# Side-chain changes in a minibinder directed at NifU

The site considered here, on the nitrogen fixation protein NifU from Mycoplasmatota, posed a problem of mixed chemistry. Its helices and loops presented methionines and aromatic rings alongside arginines, histidines and backbone polar groups, so a binder had to cover nonpolar surface without leaving charges or hydrogen-bonding groups stranded away from water. Nothing below was measured: the structures and effects on binding were computed, and are presumably fair estimates.

Target sequence, possibly a single domain of the protein: MVTFMHFNHNEAREIIMKHYMFPENKTLDFEEDNIITTYSQTCSDKLELSVKFENNILVQAKFNGHGCSVFLASTDILLNVVKQKSKKEIQELISLYEKFLNNNNELSDEELKAINDLWVFFNVKKHLSRMSCALLSSKTILNEIK

Starting binder, 66 residues: GPSDAELVRRFLRGLRRDFRRNPAASLARVGYRPSDFDDEEEQDDAILFFLPSEAAERMRRKYRRQ

Folding the sequences together gives this model.
């Protein structure tokens, strides 16, 4: 039986606001030439993404763009979580994150640790127009590493 | 000066204060009514989740001048 999980709304809001106001991976000046541009199909989010792999490991990831707080914060948090991981590890992590967004109680304690601060989006499902915002960078990275 | 964590808490307090002064108007800007939500936690989430990117710059400027 899956244990009911309780997520602190205020802690989640603080982490979301931190990454919205003071992103760690956002840049106005990309160092790499390959910039992937993606738009959300359901809102006005625009993602510009730069990823660099060395020996199958993500060694650099930066983004720019505009949109809602969910888009900006989820992108910044995702890049923190996936840096220094292999393509296979990134695919597995994003699969867990998507599973979590659809049903918060399906993840084990170890799986919750693996998605790290992405847990803060536990309540996004209640705002259906924000689900695509929370997944835009995830889907963009998945398409790039196929 | 204040840490990023302290600035974040100040931003959230200001956002909640502005919301509580006129909840209906605040929610209307993002296409909702108070009756669309079961409780205030969902209303607070809606106000946060729909913040646009240009609001972040205004908030950083507002609190850095203190």
């Amino acid at each position: 039986m899956v244990t009911f999980m309780h997520f602190n709304h205020n802690e989640a809001r603080e982490i979301i606001m931190k990454h919205y106001m003071f992103p760690e991976n956002k840049t106005l000046d990309f160092e790499e030439d390959n910039i992937i541009t993606t738009y959300s199909q359901t809102c006005s989010d625009k993602l510009e993404l730069s990823v660099k792999f060395e020996n199958n490991i993500l060694v650099q990831a930066k983004f720019n763009g505009h949109g809602c707080s969910v888009f900006l914060a989820s992108t910044d948090i995702l890049l923190n979580v996936v840096k220094q991981k292999s393509k296979k590890e990134i695919q597995e992590l994003i699969s867990l994150y998507e599973k979590f967004l659809n049903n918060n109680n399906e993840l084990s304690d170890e799986e919750l640790k693996a998605i790290n601060d992405l847990w803060v989006f536990f309540n996004v499902k209640k705002h259906l127009s924000r689900m695509s915002c929370a997944l835009l960078s995830s889907k963009t990275i998945l398409n790039e590493i196929k | 000066g204040p840490s990023d964590a302290e600035l974040v808490r100040r931003f959230l307090r200001g956002l909640r204060r502005d919301f509580r002064r006129n909840p209906a108007a605040s929610l209307a800007r993002v296409g909702y009514r108070p009756s669309d939500f079961d409780d205030e936690e969902e209303q607070d989430d809606a106000i946060l989740f729909f913040l646009p990117s240009e609001a972040a710059e205004r908030m950083r400027r507002k609190y850095r001048r203190q």

In the starting model, the binder's first helix lay against target Met17, Met21 and Phe22. Its third helix reached from target Arg13 to Arg130, and the following loop and fourth helix met target Tyr20, Gly67 and Ser69. Each design was made from, and compared with, the best one so far, called the incumbent. Residues below belong to the binder unless assigned to the target.

## Design 1

Changing aspartate 44 to asparagine left computed binding about level. Asp44, in the third helix, had only grazed target Arg13, and the neutral amide found no lasting partner. The binder also adopted a different pose, which made the effect of removing the charge hard to read. The starting design remained the incumbent.

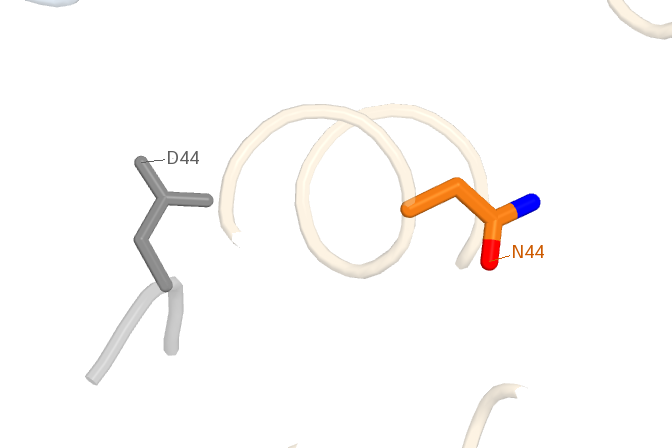
Aspartate 44 (gray) to asparagine (orange), with the old binder laid onto the new pose; target residues, blue in other close-ups, are too distant to appear. Throughout, dashed lines are the polar contacts of just the one model drawn; the text counts only contacts that most of the models share.

## Design 2

Phenylalanine 11 to alanine was predicted to strengthen binding greatly. In the first helix, the ring had rested against target Met17 and Met21, and the methyl group still reached both. Elsewhere, Asp45 gained a hydrogen bond to target His9. The ring may have been too bulky for this space, with alanine letting the binder seat more comfortably. This design became the incumbent.

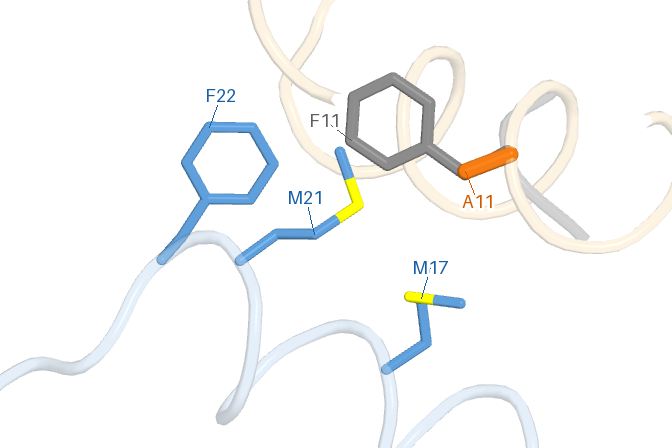
Phenylalanine 11 to alanine, beside target Met17, Met21 and Phe22.

## Design 3

With leucine 48 changed to aspartate, computed binding went down sharply. This third-helix leucine had touched target Arg13 and Ile16 and made a backbone hydrogen bond to target Ser69. Aspartate retained only the arginine, forming a salt bridge to it while Glu41 lost its own. Trading one ion pair for another probably did little to repay the lost nonpolar contact and hydrogen bond. Leucine was kept.

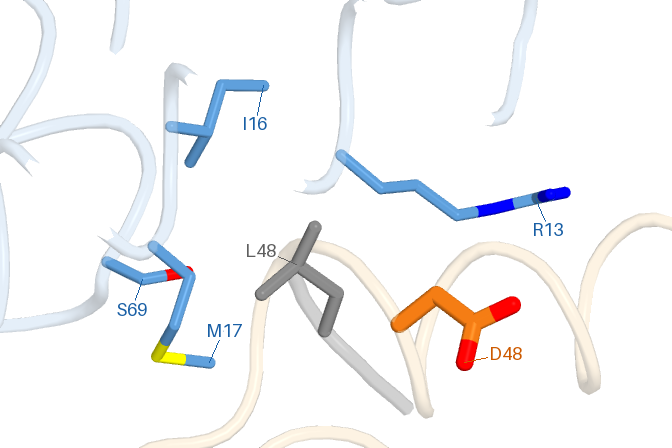
Leucine 48 to aspartate, with target Arg13, Ile16, Met17 and Ser69.

## Design 4

Leucine 7 to valine and serine 53 to alanine were together predicted to be tolerated, leaving the incumbent in place. Valine preserved the first helix's contact with target Phe22. In the fourth helix, Ala53 gave up the hydroxyl's hydrogen bond to target Gly67 but kept the bond between their backbones, along with contacts to target His66 and Leu72. The hydroxyl therefore appeared dispensable.

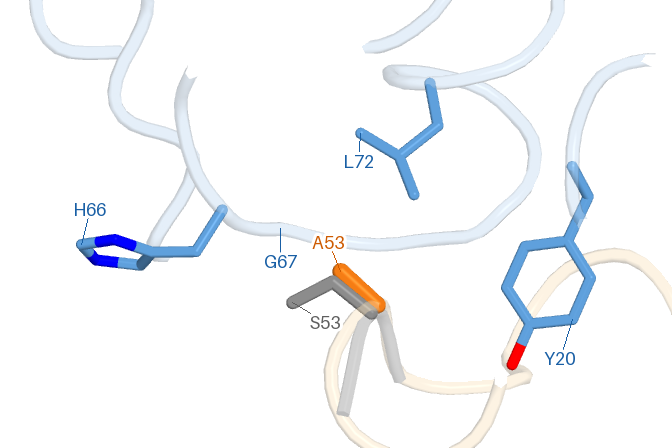
Serine 53 to alanine, among target Tyr20, His66, Gly67 and Leu72.

## Design 5

Phenylalanine 50 to arginine, combined with leucine 51 to methionine, came out about even in the prediction and was not retained. Arg50 still lay against target Arg130, now bringing like charges together. In the loop, Met51 maintained the contact with target Tyr20 and the backbone bond to target Ser69, and also reached target Met17. Glu41 and Glu42 lost their salt bridges, so gains and losses may have cancelled.

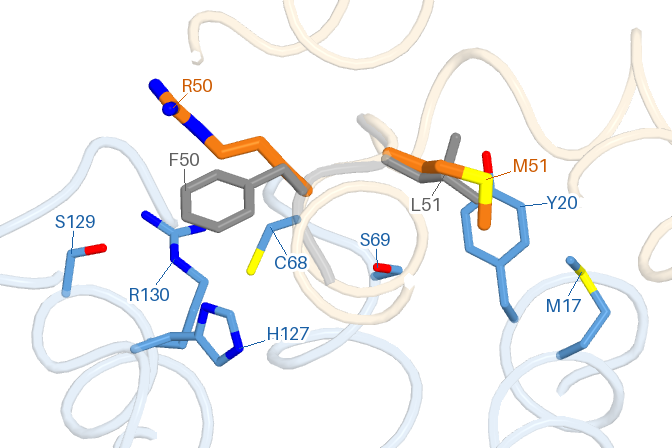
Phenylalanine 50 to arginine and leucine 51 to methionine, near target Met17, Tyr20, Ser69 and Arg130.

## Design 6

Serine 53 to phenylalanine, with methionine 59 to arginine, was predicted to destabilize the complex severely. Phe53 kept its backbone bond to target Gly67 but lacked the hydroxyl's bond, and exchanged contact with target His66 for target Lys26. Farther along the fourth helix, Met59 had leaned on target Tyr20, which arginine merely brushed. Either added bulk or lost nonpolar packing could have been responsible, and both changes were dropped.

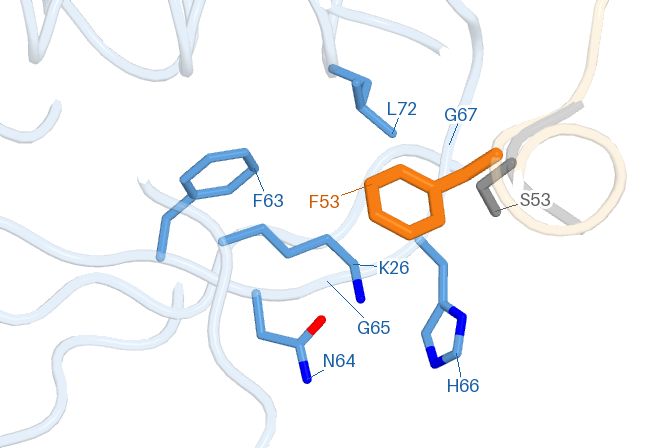
Serine 53 to phenylalanine, with target Lys26, His66, Gly67 and Leu72.

## Design 7

The design carrying leucine 15 to histidine and alanine 56 to leucine came out far behind in the prediction. His15, in the first helix, lost a marginal contact with target Met17. Leu56 touched target Tyr20 and Met21 but lacked alanine's backbone hydrogen bond to that tyrosine, and Ser53 and Arg60 also lost packing. Leucine may have crowded the fourth helix, although the polar histidine could also have disturbed the binder's fold. Neither was kept.

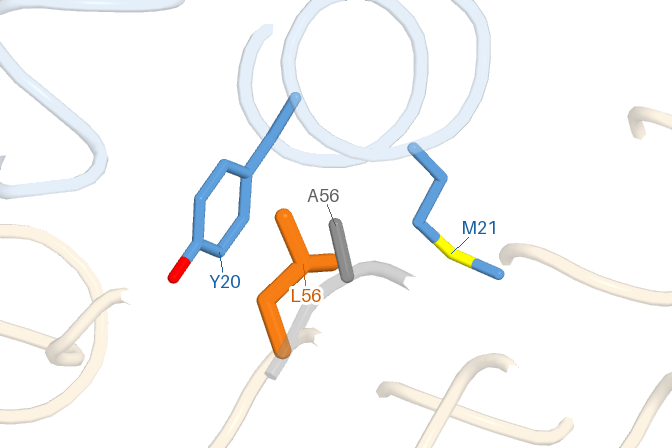
Alanine 56 to leucine, against target Tyr20 and Met21.

## Design 8

Leucine 51 to asparagine was predicted to be highly damaging and was discarded. The loop leucine had covered target Tyr20 while its backbone paired with that of target Ser69. The variant could not be placed reliably, so its contacts were unknown. Since methionine had been accommodated in design 5, the position seemed to need a sizeable nonpolar side chain.

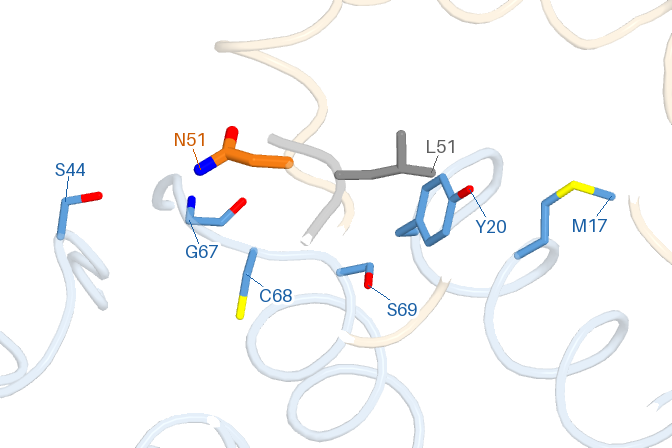
Leucine 51 to asparagine, with target Met17, Tyr20 and Ser69.

## Design 9

Computed binding went down steeply when aspartate 4 to tryptophan accompanied phenylalanine 49 to threonine. Trp4, early in the first helix, kept target Phe22 as a partner and added target Lys18. In the third helix, Thr49 still met target Val70 and Arg130 but no longer reached target Val124 or His127. The short, polar side chain plausibly underfilled this patch, though the tryptophan's effect could not be separated. The incumbent stood.

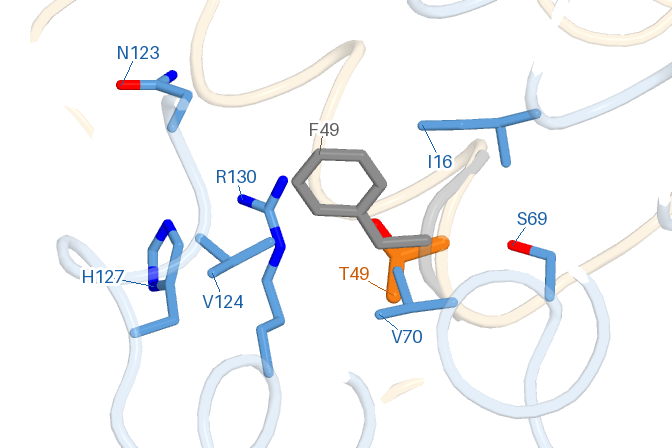
Phenylalanine 49 to threonine, facing target Val70, Val124, His127 and Arg130.

## Design 10

Valine 8 to isoleucine made little difference to computed binding, and valine stayed. Both side chains sat among target Glu14, Met17, Lys18 and Phe22, suggesting room for an extra carbon but no reward for it. Among other rearrangements, Asp44 replaced Glu41 in a salt bridge to target Arg13.

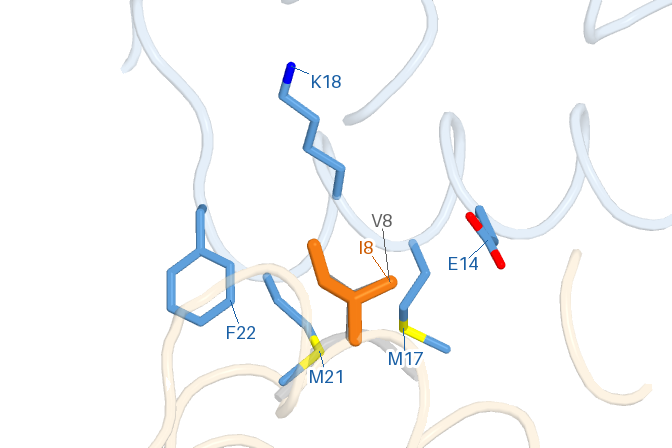
Valine 8 to isoleucine, among target Glu14, Met17, Lys18 and Phe22.

## Design 11

Proline 23 to lysine and phenylalanine 50 to serine were jointly predicted to be neutral and were not carried forward. Position 23, in the second helix, had no persistent target contact in either form. Ser50 replaced the ring's packing against target Arg130 with a hydrogen bond, apparently an adequate alternative way to engage a guanidinium group.

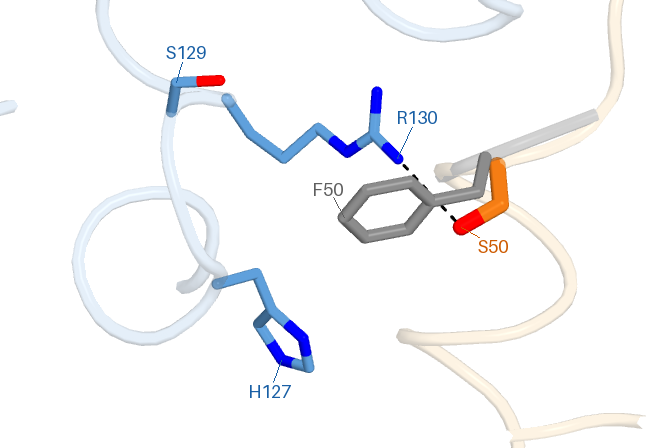
Phenylalanine 50 to serine, near target His127, Ser129 and Arg130.

## Design 12

Leucine 7 to valine, together with aspartate 44 to phenylalanine, was predicted to be advantageous. Each position kept its partner, target Phe22 and target Arg13 respectively. Nearby, Arg9 gained contact with target Glu14 and Leu51 replaced Ala11 against target Met17, while Glu41 and Leu48 lost some packing.

An aromatic face can lie favorably along arginine, and Val7 had brought no evident benefit in design 4. Neither change was tested alone, however, so the credit belonged to the pair. Both joined Ala11 in the new incumbent.

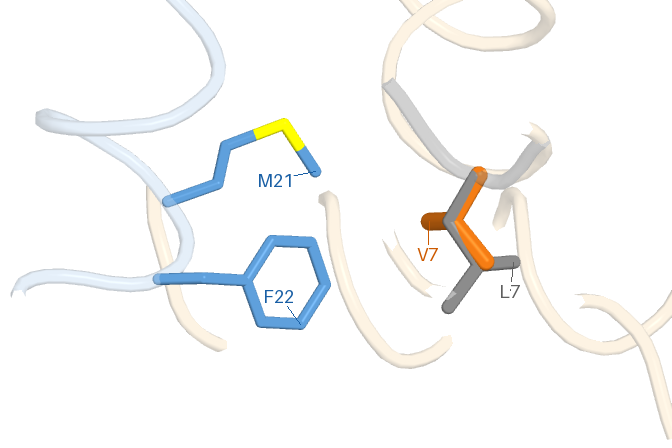
Leucine 7 to valine, beside target Met21 and Phe22.

## Design 13

Valine 7 to tryptophan was predicted to weaken binding drastically. Valine had rested on target Phe22, whereas the variant yielded no trustworthy pose. With both leucine and valine accommodated here, the indole was probably too large, though no contacts could confirm this. Valine was retained.

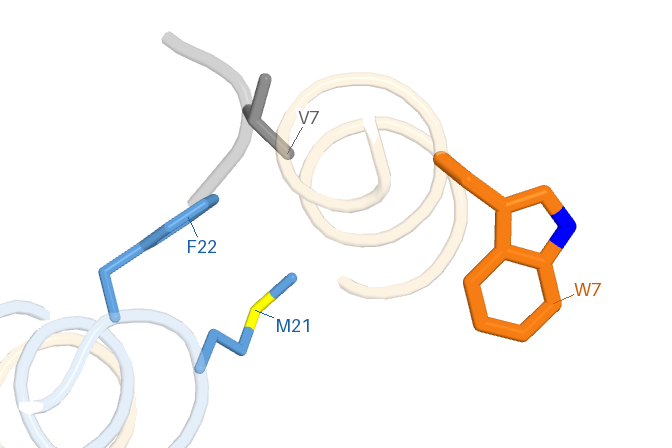
Valine 7 to tryptophan, with the variant laid onto the earlier design's pose near target Met21 and Phe22.

## Design 14

Phenylalanine 37 to methionine and arginine 64 to methionine left computed binding essentially unchanged. In a loop, Met37 took over the ring's contact with target His127. In the fourth helix, Met64 settled against target Phe22, which arginine had scarcely reached. The added contact brought no net predicted benefit, and the incumbent held.

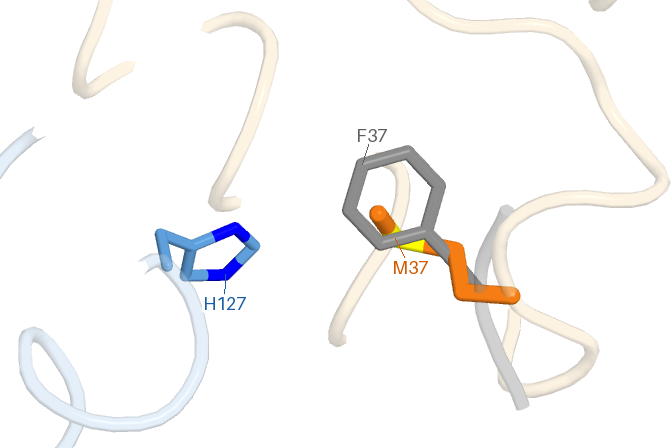
Phenylalanine 37 to methionine, next to target His127.

## Design 15

Phenylalanine 49 to leucine was predicted to be tolerated, without displacing the incumbent. Leucine lost contact with target Arg130 but preserved the packing against target Val70 and Val124 and the backbone hydrogen bonds to target Ser69 and Val70. Covering the valines thus seemed more important than aromaticity.

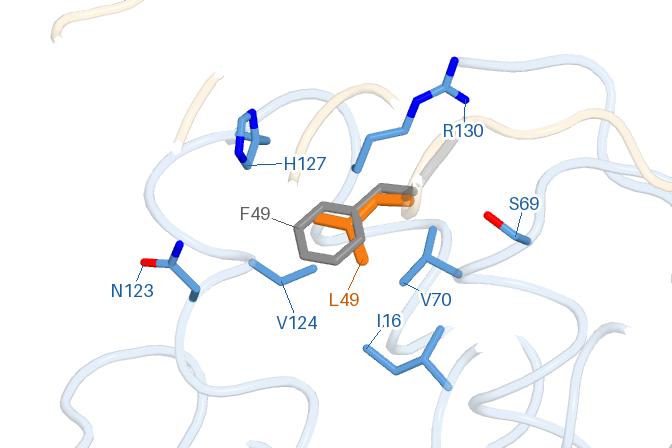
Phenylalanine 49 to leucine, with target Ser69, Val70, Val124 and Arg130.

## Design 16

Changing phenylalanine 49 to glutamate put the design far behind in the prediction. Glu49 formed a salt bridge with target Arg130 but lost contact with target Val124 and the backbone bond to target Val70. The pose shifted, and Asp45 lost its hydrogen bond to target Asn123. Placing a carboxylate against nonpolar surface likely cost more than the ion pair returned. The change was dropped.

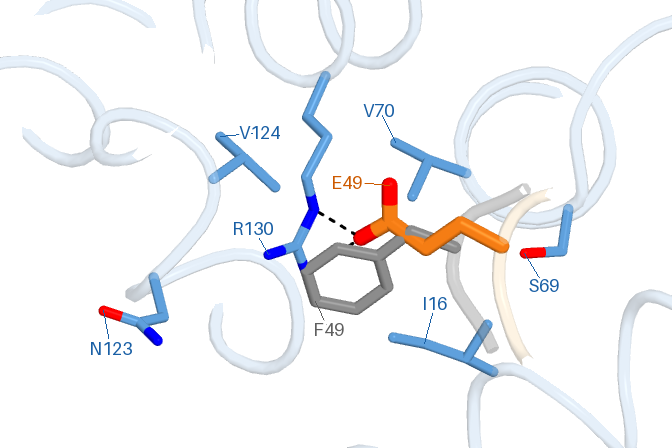
Phenylalanine 49 to glutamate, with target Val70, Asn123, Val124 and Arg130.

## Design 17

With phenylalanine 49 changed to tyrosine, computed binding held roughly steady, and the incumbent stayed. The ring still covered target Val70, Val124 and Arg130 and also touched target His127, although the backbone bond to target Val70 was absent. A hydroxyl appeared acceptable as long as the nonpolar bulk remained.

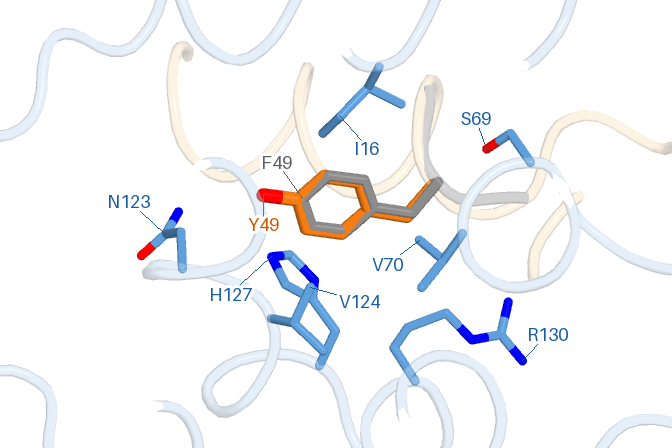
Phenylalanine 49 to tyrosine, facing target Val70, Val124, His127 and Arg130.

## Design 18

Serine 53 to alanine, paired with arginine 60 to lysine, came out about level in the prediction and was not adopted. Ala53 retained only its backbone bond to target Gly67, while Ala56 and Met59 gained packing nearby. Lys60, also long and cationic, reproduced arginine's hydrogen bond to the backbone of target Met21 and its contacts with target Met21 and Phe22.

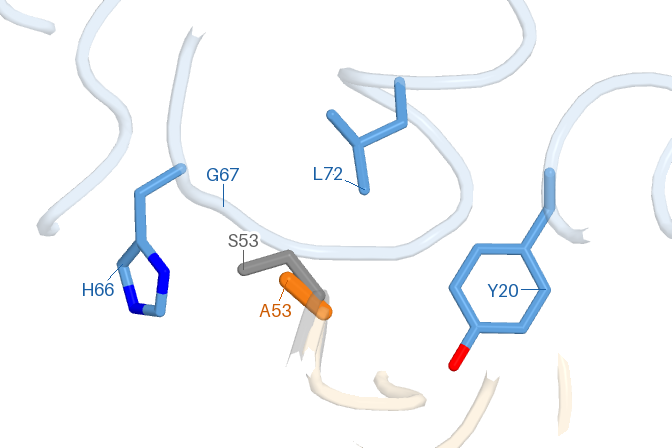
Serine 53 to alanine, near target Tyr20, His66, Gly67 and Leu72.

## Design 19

Alanine 46 to glutamate was predicted to destabilize the complex greatly. This third-helix alanine had no regular target partner, whereas glutamate touched target Cys68, hydrogen-bonded to target Ser69 and formed a salt bridge with target Arg130. The pose shifted, however: Leu12 left target Arg13, Glu41 lost its backbone bond to that arginine, and Phe37 left target His127. The new interactions apparently came at the expense of the overall fit, and alanine was kept.

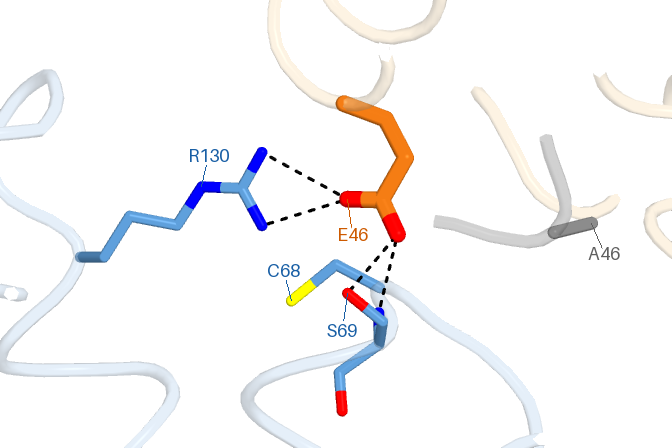
Alanine 46 to glutamate, with the old binder laid onto the new pose beside target Cys68, Ser69 and Arg130.

## The final design and what the predictions favored

Design 12 was the best overall, carrying leucine 7 to valine, phenylalanine 11 to alanine and aspartate 44 to phenylalanine. It came out far ahead of the start in the prediction, with a confidently modelled interface.

Final binder: GPSDAEVVRRALRGLRRDFRRNPAASLARVGYRPSDFDDEEEQFDAILFFLPSEAAERMRRKYRRQ

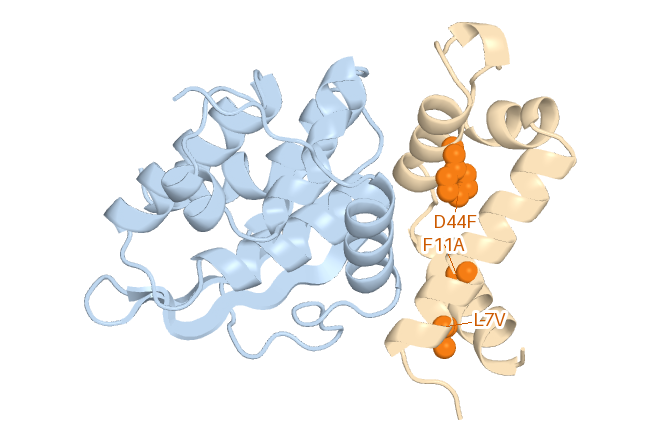
The whole final complex, with the target pale blue, the binder pale orange and side chains that differ from the start shown as orange spheres.

Against target Met17, Met21 and Phe22, the predictions favored modest nonpolar side chains on the binder's first helix: alanine at 11, the clearest single gain, and branched aliphatic residues at 7 and 8. At the center they favored leucine at 48, leucine or methionine at 51 over target Tyr20, and phenylalanine, leucine or tyrosine at 49 over target Val70 and Val124.

Around target Arg13, the preferred design combined acidic Glu41 and Asp45 with Phe44, whose predicted benefit was seen only alongside Val7. Small residues at 53 and 56 were compatible with backbone hydrogen bonds to target Gly67 and Tyr20, while positions 37, 50 and 60 accepted alternatives, although all of this evidence came from paired changes.

The predictions argued against large aromatics at 7 and 11, short polar or acidic replacements at 48, 49 and 51, and glutamate at 46. A new salt bridge to a target arginine did not raise computed binding when it came with lost nonpolar packing or a displaced binder.